# Reading a minibinder's interface with a ubiquitin-like domain

The target is a ubiquitin-like domain-containing protein from Crotonoideae: MDRPAGGINVTVRSQDGQEKCYRIKLETPIAKLLRFYCDTKQLEYDTMVFLIKGRRFNQKKTPAELNLKDGVQIEAFMHQNGGGCKGV

The starting design is a 90-residue minibinder: DLIRILKIIKKILDNISEYIMAILLDIDIANSNGPAAVKKLAKKLKKKKKKKGKKGEKKFKKKLRKILRILRRINRIVIRRIRRLERLAQ

Here is the predicted structure of the unmutated complex.
Amino acid sequence: MDRPAGGINVTVRSQDGQEKCYRIKLETPIAKLLRFYCDTKQLEYDTMVFLIKGRRFNQKKTPAELNLKDGVQIEAFMHQNGGGCKGV
Amino acid sequence: DLIRILKIIKKILDNISEYIMAILLDIDIANSNGPAAVKKLAKKLKKKKKKKGKKGEKKFKKKLRKILRILRRINRIVIRRIRRLERLAQ
């Protein structure tokens, strides 16, 4: 396992308890990782909600800009627009 | 049977595509469940990328994007075949 210095480890946990662990640079926008996560899981990014400690955050910002610590956990939830009461 | 073989091929294609895309995006995958051979190839590609200058890296990434497009096309074909065979098995 190759671990270059100057980055942080990010864990993305899905509702079913599965976790994907990544390492990204401090200057990489979080949205880049989240879109990669969605592509890997064959999920639609626009249907997902991502939280840190139960709160939404600006995904366009970097770990440095958000002051994220190494080992941060991002919780991924599917937005239930497909089974909603009002669709059209 | 054939459906199981195609699903194994799909998993391998997905794993290769994931690593290539991670290399293109400068994302390291820390917990990988894929075949050791694919992981080893991904490490070689990552090392090769690091050794290039800015222009060489740009050309290298362009080649990887081309390969990724081919893999995604093959993956769509495999998925369609799996779905067709599953319908026929009903």

The site spans a target strand, Glu19 to Ile24, and a helix carrying Lys32, Leu33, Phe36 and Thr40. The binder meets it with the end of its first helix and the following loop. All structures here are computed, and every verdict on binding is a prediction drawn from a modeled interface, not a measurement. Each step modifies the template, the leading design at that point.

## The first helix and its loop

What happens with Glu18→Arg and Ala22→Glu in the binder's first helix, plus Asp28→Glu in the loop? The combination is predicted to be very harmful, and the model cannot place the binder reliably. Glu18 forms a salt bridge with target Lys20, which arginine might repel, while Glu22 would bring charge against target Phe36. The three effects cannot be separated.

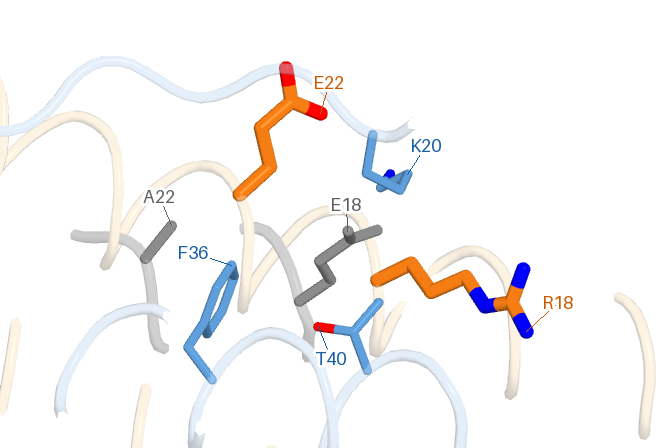
Glu18→Arg and Ala22→Glu overlaid on the template's pose near target Lys20, Phe36 and Thr40, with old side chains gray, new ones orange and target residues blue. The close-ups each come from a single predicted structure, whose polar contacts are dashed; the discussion ignores those that don't recur across predictions.

How about Ile27→Gln in the loop, with Lys46→Gly in the second helix? These are predicted to impair binding severely, leaving no dependable complex. Ile27 nestles among target Tyr22, Ile24, Leu33 and Phe36, where a polar amide would probably be poorly satisfied. Lys46 has no consistent target contact, but glycine could weaken its helix.

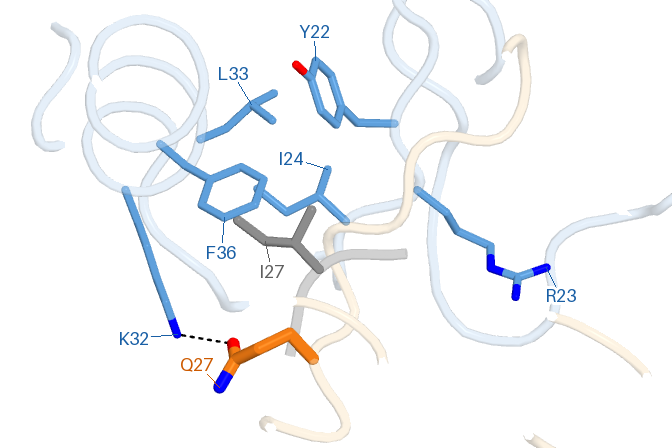
Ile27→Gln among target Tyr22, Ile24, Leu33 and Phe36.

What do the larger side chains of Ala22→Leu and Ile29→Tyr bring? By the model, this variant is much less likely to bind, and its position is uncertain. Both original residues touch target Phe36, and Ile29 also meets target Tyr22, so crowding is a plausible cause.

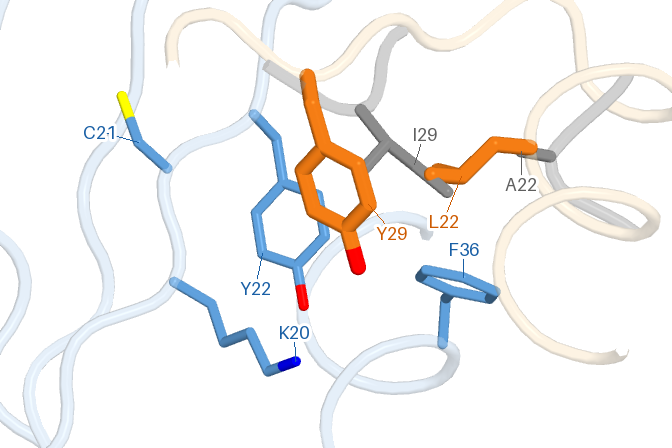
Ile29→Tyr and Ala22→Leu overlaid on the template's pose near target Tyr22 and Phe36.

## Along the target's strand

What follows from Glu18→Thr in the helix and Ala30→Asp in the loop? The pair is predicted to be deleterious. Thr18 still touches target Phe36 and Thr40 but loses the salt bridge. Asp30 only grazes target Cys21, giving up alanine's backbone hydrogen bond to it. Binder Leu25 and Asn31 also lose hydrogen bonds, to target Lys32 and Glu19 respectively, suggesting a wider loosening.

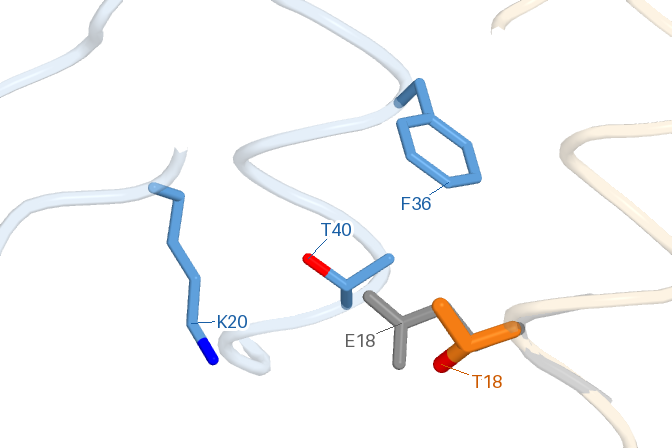
Glu18→Thr beside target Lys20, Phe36 and Thr40.

Where do Met21→Ser in the helix and Ala30→Leu and Gly34→Ala in the loop lead? They are predicted to improve binding, and this becomes the template. Leu30 keeps the backbone bond to target Cys21 and extends its reach to target Asn9, Tyr22 and Arg23. Ser21 retains target Phe36 but lets go of Asp39, Ala34 makes no lasting contact, and binder Leu25 loses its hydrogen bond. Leucine's broader coverage is an attractive explanation, though the step does not isolate it.

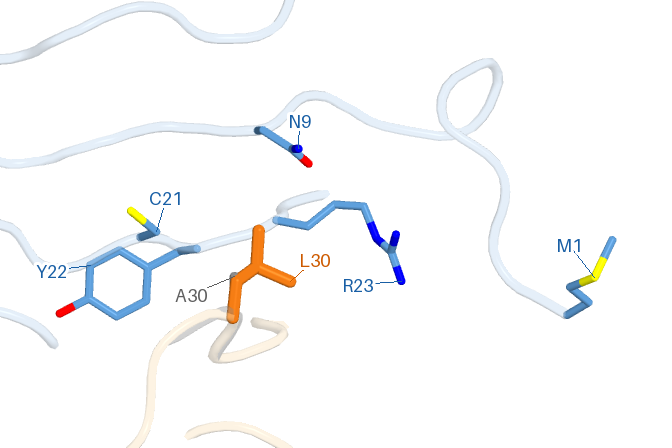
Ala30→Leu beside target Asn9, Cys21, Tyr22 and Arg23.

## Around the target's helix and Lys25

What about Ala22→Met with Asp26→Trp, at the start of the loop? The model predicts strong destabilization of the complex and finds no convincing arrangement. Methionine may crowd target Phe36. Tryptophan replaces a small acid resting against target Lys25, possibly sacrificing a favorable electrostatic pairing.

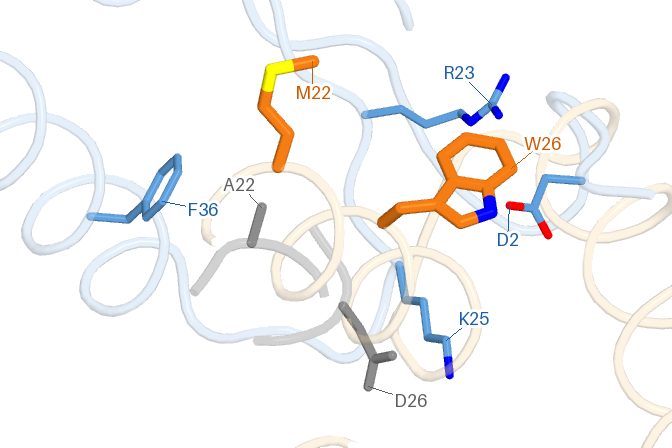
Asp26→Trp and Ala22→Met overlaid on the template's pose near target Lys25 and Phe36.

How do Glu18→Met and Ile29→Lys fare? They are predicted to be highly deleterious, with the binder's placement unresolved. Methionine cannot form the salt bridge to target Lys20, and lysine would put a charge where Ile29 meets the rings of target Tyr22 and Phe36.

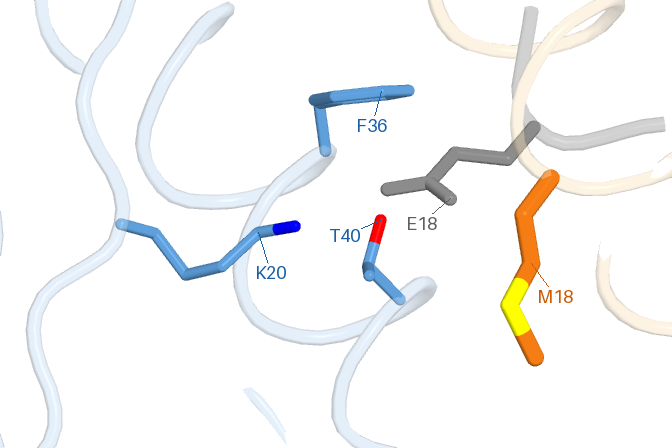
Glu18→Met overlaid on the template's pose near target Lys20, Phe36 and Thr40.

Now what of Glu18→Asp and Asp26→Ser, with Lys50→Phe in the second helix? Binding is predicted to suffer greatly, and no trustworthy complex emerges. The shorter Asp18 may not reach target Lys20, Ser26 removes the charge beside target Lys25, and position 50 has no regular target partner. Since the Thr18 variant still docks without the salt bridge, losing that alone seems an incomplete explanation.

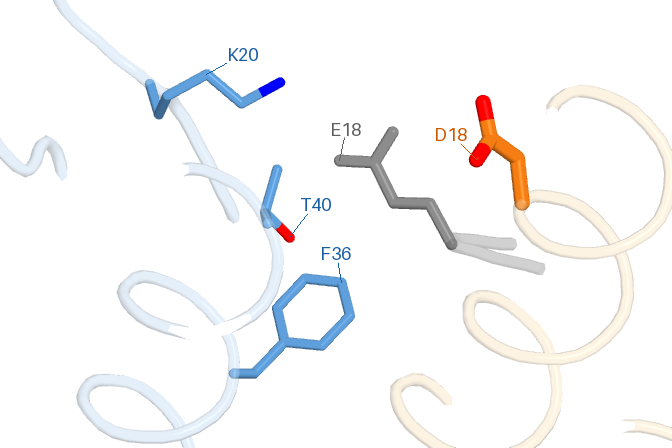
Glu18→Asp overlaid on the template's pose near target Lys20, Phe36 and Thr40.

What comes of Leu25→Phe at the helix end, Asp28→Met and Lys50→Arg? The set is predicted to be very harmful, with no settled binding mode. Leu25 lies against target Lys32 and Phe36, where a rigid ring may fit poorly. Asp28 hydrogen-bonds to target Arg23 through its backbone, which methionine could also do, so that bond does not explain the result.

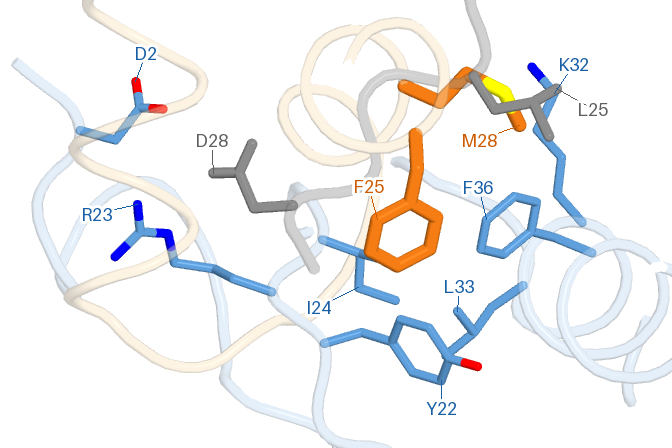
Asp28→Met and Leu25→Phe overlaid on the template's pose near target Arg23, Lys32 and Phe36.

And Asp26→Leu with Lys46→Glu? By the model, binding becomes far less likely and the docking unreliable. Once more the acid beside target Lys25 is gone. Binder Lys46 just brushes target Asp2, so its charge reversal could also contribute.

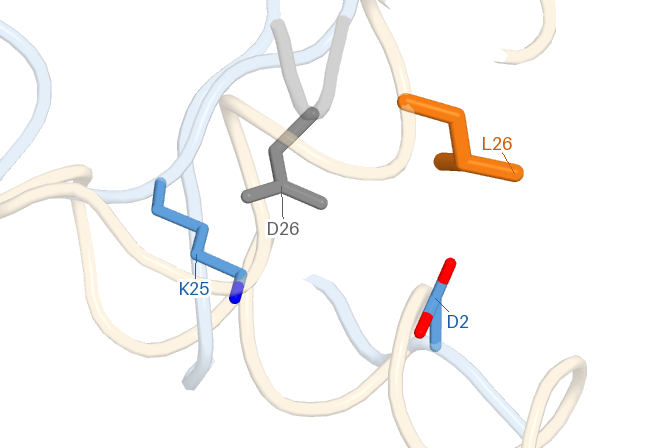
Asp26→Leu overlaid on the template's pose near target Asp2 and Lys25.

What is the effect of Leu25→Lys, Asp28→Arg and Leu30→Ala? They are predicted to impair binding. Lys25 keeps leucine's contacts and gains a backbone hydrogen bond to target Lys32. Arg28 preserves its backbone bond but sets a positive charge near target Arg23, and Ala30 retreats to target Cys21 alone. Binder Ser21 and Asn31 lose touch with target Phe36 and Lys20, respectively. Repulsion and reduced coverage could both matter.

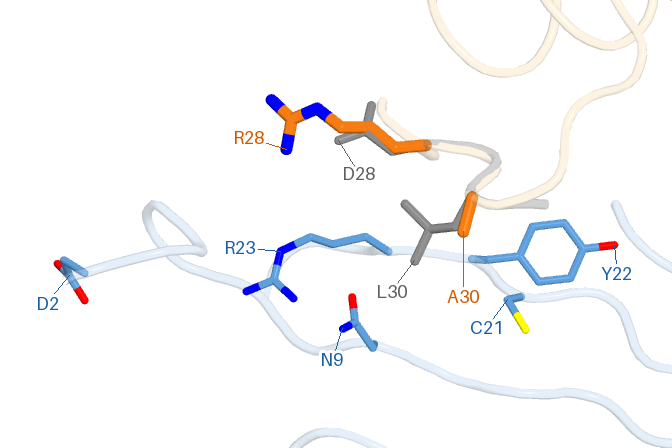
Leu30→Ala and Asp28→Arg near target Asn9, Cys21, Tyr22 and Arg23.

What happens with Ala22→Gly, together with Lys47→Ala in the second helix? The pair is predicted to be beneficial and is carried forward as the template. Gly22 only skims target Phe36, position 47 stays out of steady contact, and binder Leu25 regains its hydrogen bond to target Lys32. Removing a methyl group may let the helix settle better, but Ala47 could share the credit.

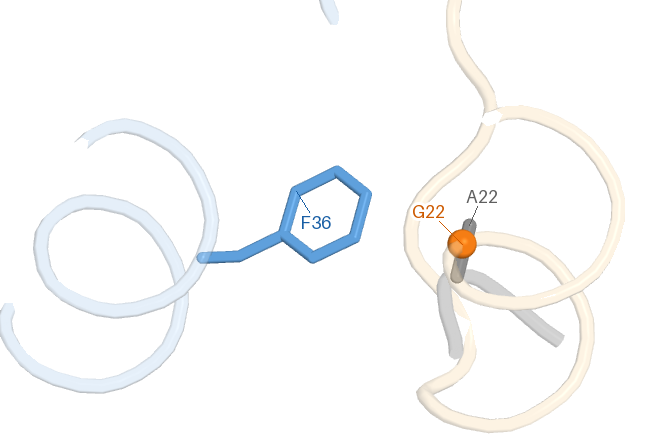
Ala22→Gly beside target Phe36.

## Loop position 28 and the supporting helices

How does Asp28→Glu do alongside Leu2→Met and Lys39→Leu, in the first and second helices? The variant is predicted to destabilize the complex greatly, and its docking is uncertain. Of the original residues, only Asp28 consistently touches the target, through its backbone bond to Arg23.

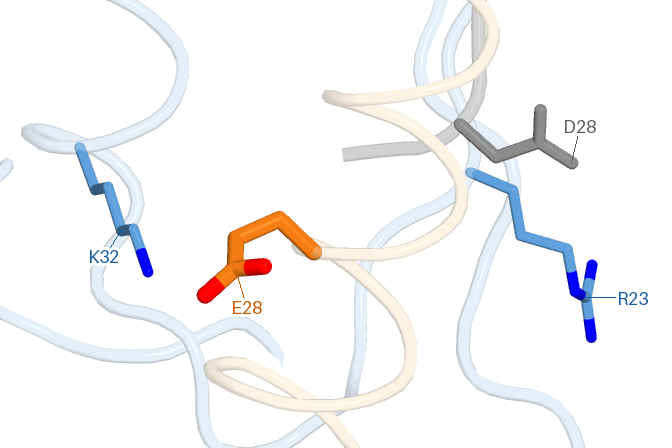
Asp28→Glu overlaid on the template's pose near target Arg23 and Lys32.

What if Asp28→Glu comes with Ile70→Val in the third helix? This too is predicted to be very harmful, without a reliable placement. Ile70 has no stable target contact, and valine is just one carbon smaller.

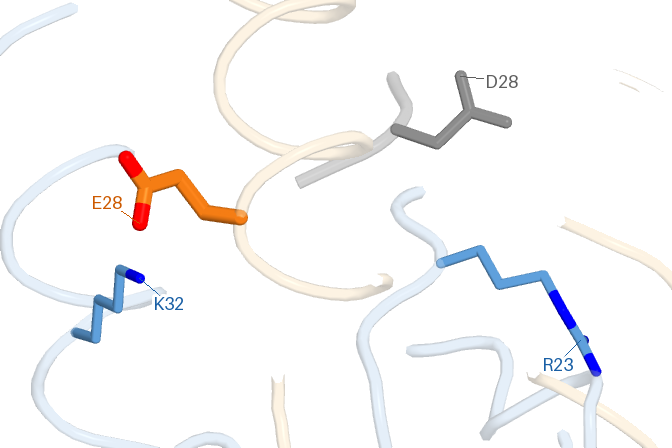
Asp28→Glu superposed on the template's pose, with target Arg23 and Lys32.

And with Ile20→Met in the first helix accompanying Asp28→Glu? Predicted binding again falls sharply, and the complex is ill defined. Binder Ile20 does not regularly meet the target, so suspicion gathers on the shared change.

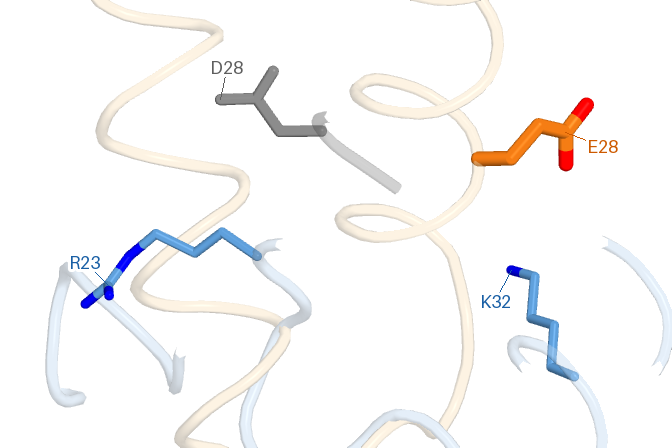
Target Arg23 and Lys32 beside Asp28→Glu, overlaid on the template's pose.

What about Asp28→Glu with Lys43→Ala and Ala89→Met, in the second and third helices? By the model, the binder is much less likely to bind and finds no clear position. Neither helical residue has a lasting target partner.

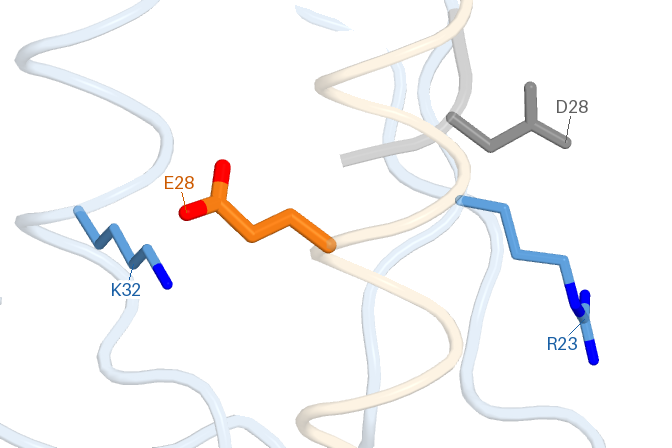
Asp28→Glu laid onto the template's pose near target Arg23 and Lys32.

How do Leu2→Met and Leu88→Met, near the binder's ends, combine with Asp28→Glu? The result is predicted to be strongly deleterious, with no credible docking. Both methionines replace hydrophobic residues outside the interface.

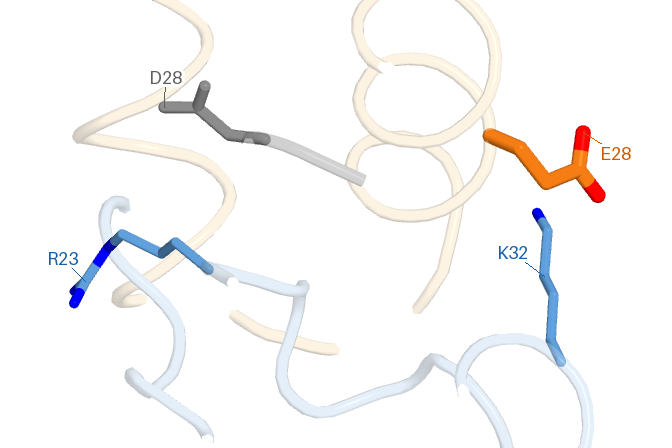
Asp28→Glu in an overlay on the template's pose, beside target Arg23 and Lys32.

What does Ile16→Leu in the first helix do with Asp28→Glu? The pair is predicted to impair binding severely, again leaving placement unresolved. Position 16 lacks steady target contact, so Glu28 is the likely common cause, though it is never tested alone. The contacts do not say why: glutamate keeps the charge, and the longer Arg28 keeps the backbone bond.

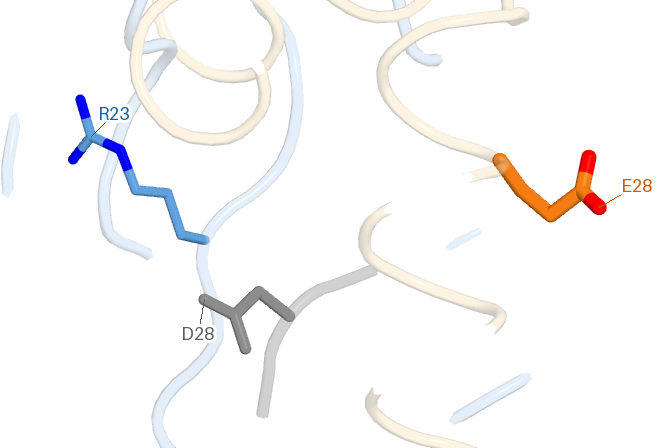
Asp28→Glu overlaid on the template's pose beside target Arg23.

## The aromatic patch and neighboring strand

What follows from Gly22→Tyr, Ile29→Met and Leu30→Ile? They are predicted to be very harmful, and no dependable complex forms in the model. Tyrosine may collide with target Phe36, methionine alters the fit against target Tyr22 and Phe36, and isoleucine's branching may not reproduce leucine's spread over the strand. Any of these could be responsible.

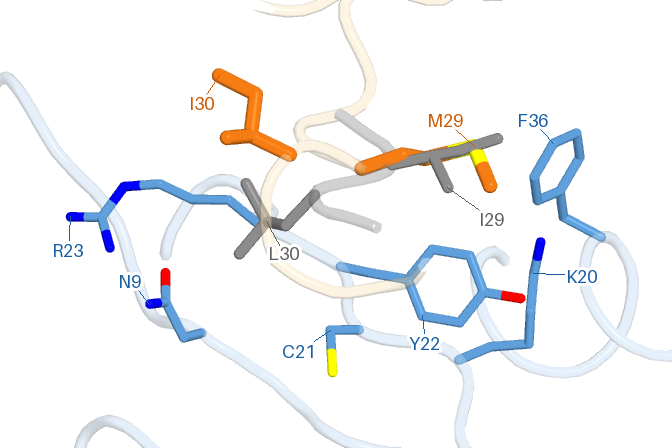
Leu30→Ile and Ile29→Met overlaid on the template's pose near target Asn9, Cys21, Tyr22 and Phe36.

## What the target wants

The best design carries Met21→Ser, Ala22→Gly, Ala30→Leu, Gly34→Ala and Lys47→Ala. It is predicted to bind far better than the start, with a confidently modeled interface.

Its sequence is: DLIRILKIIKKILDNISEYISGILLDIDILNSNAPAAVKKLAKKLKAKKKKKGKKGEKKFKKKLRKILRILRRINRIVIRRIRRLERLAQ

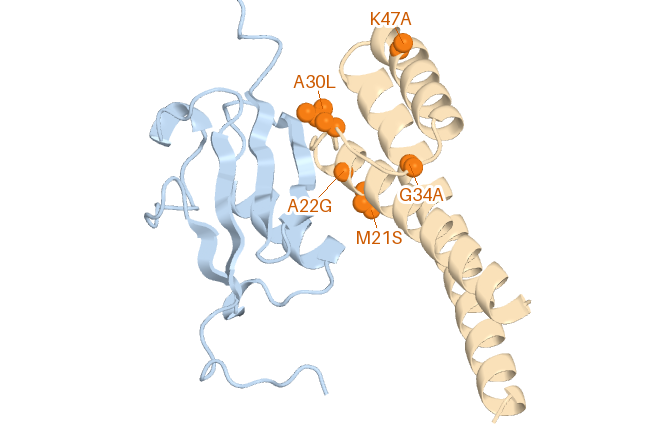
The final complex, with the target pale blue, the binder pale orange and side chains that differ from the start as orange spheres.

The predictions favor a loop that hydrogen-bonds along the target's strand, with binder Asp28 paired to Arg23, Leu30 to Cys21, and Asn31 to the backbones of Glu19 and Cys21. They favor aliphatic side chains beside those bonds: Ile27 and Ile29 against the target's Tyr22 and Phe36 patch, Leu25 against its Lys32 and Phe36, and Leu30 across its strand. Acids suit the basic rim, with binder Glu18 bridging to target Lys20 and hydrogen-bonding to Thr40, and binder Asp26 beside target Lys25.

Because changes always come in groups, the warnings are inferences. The predictions favor keeping binder position 22 tiny and avoiding polar or bulky replacements at 27 and 29, an acid at 30, and loss of the acids at 18 and 26. At position 28 they favor aspartate itself, even over glutamate.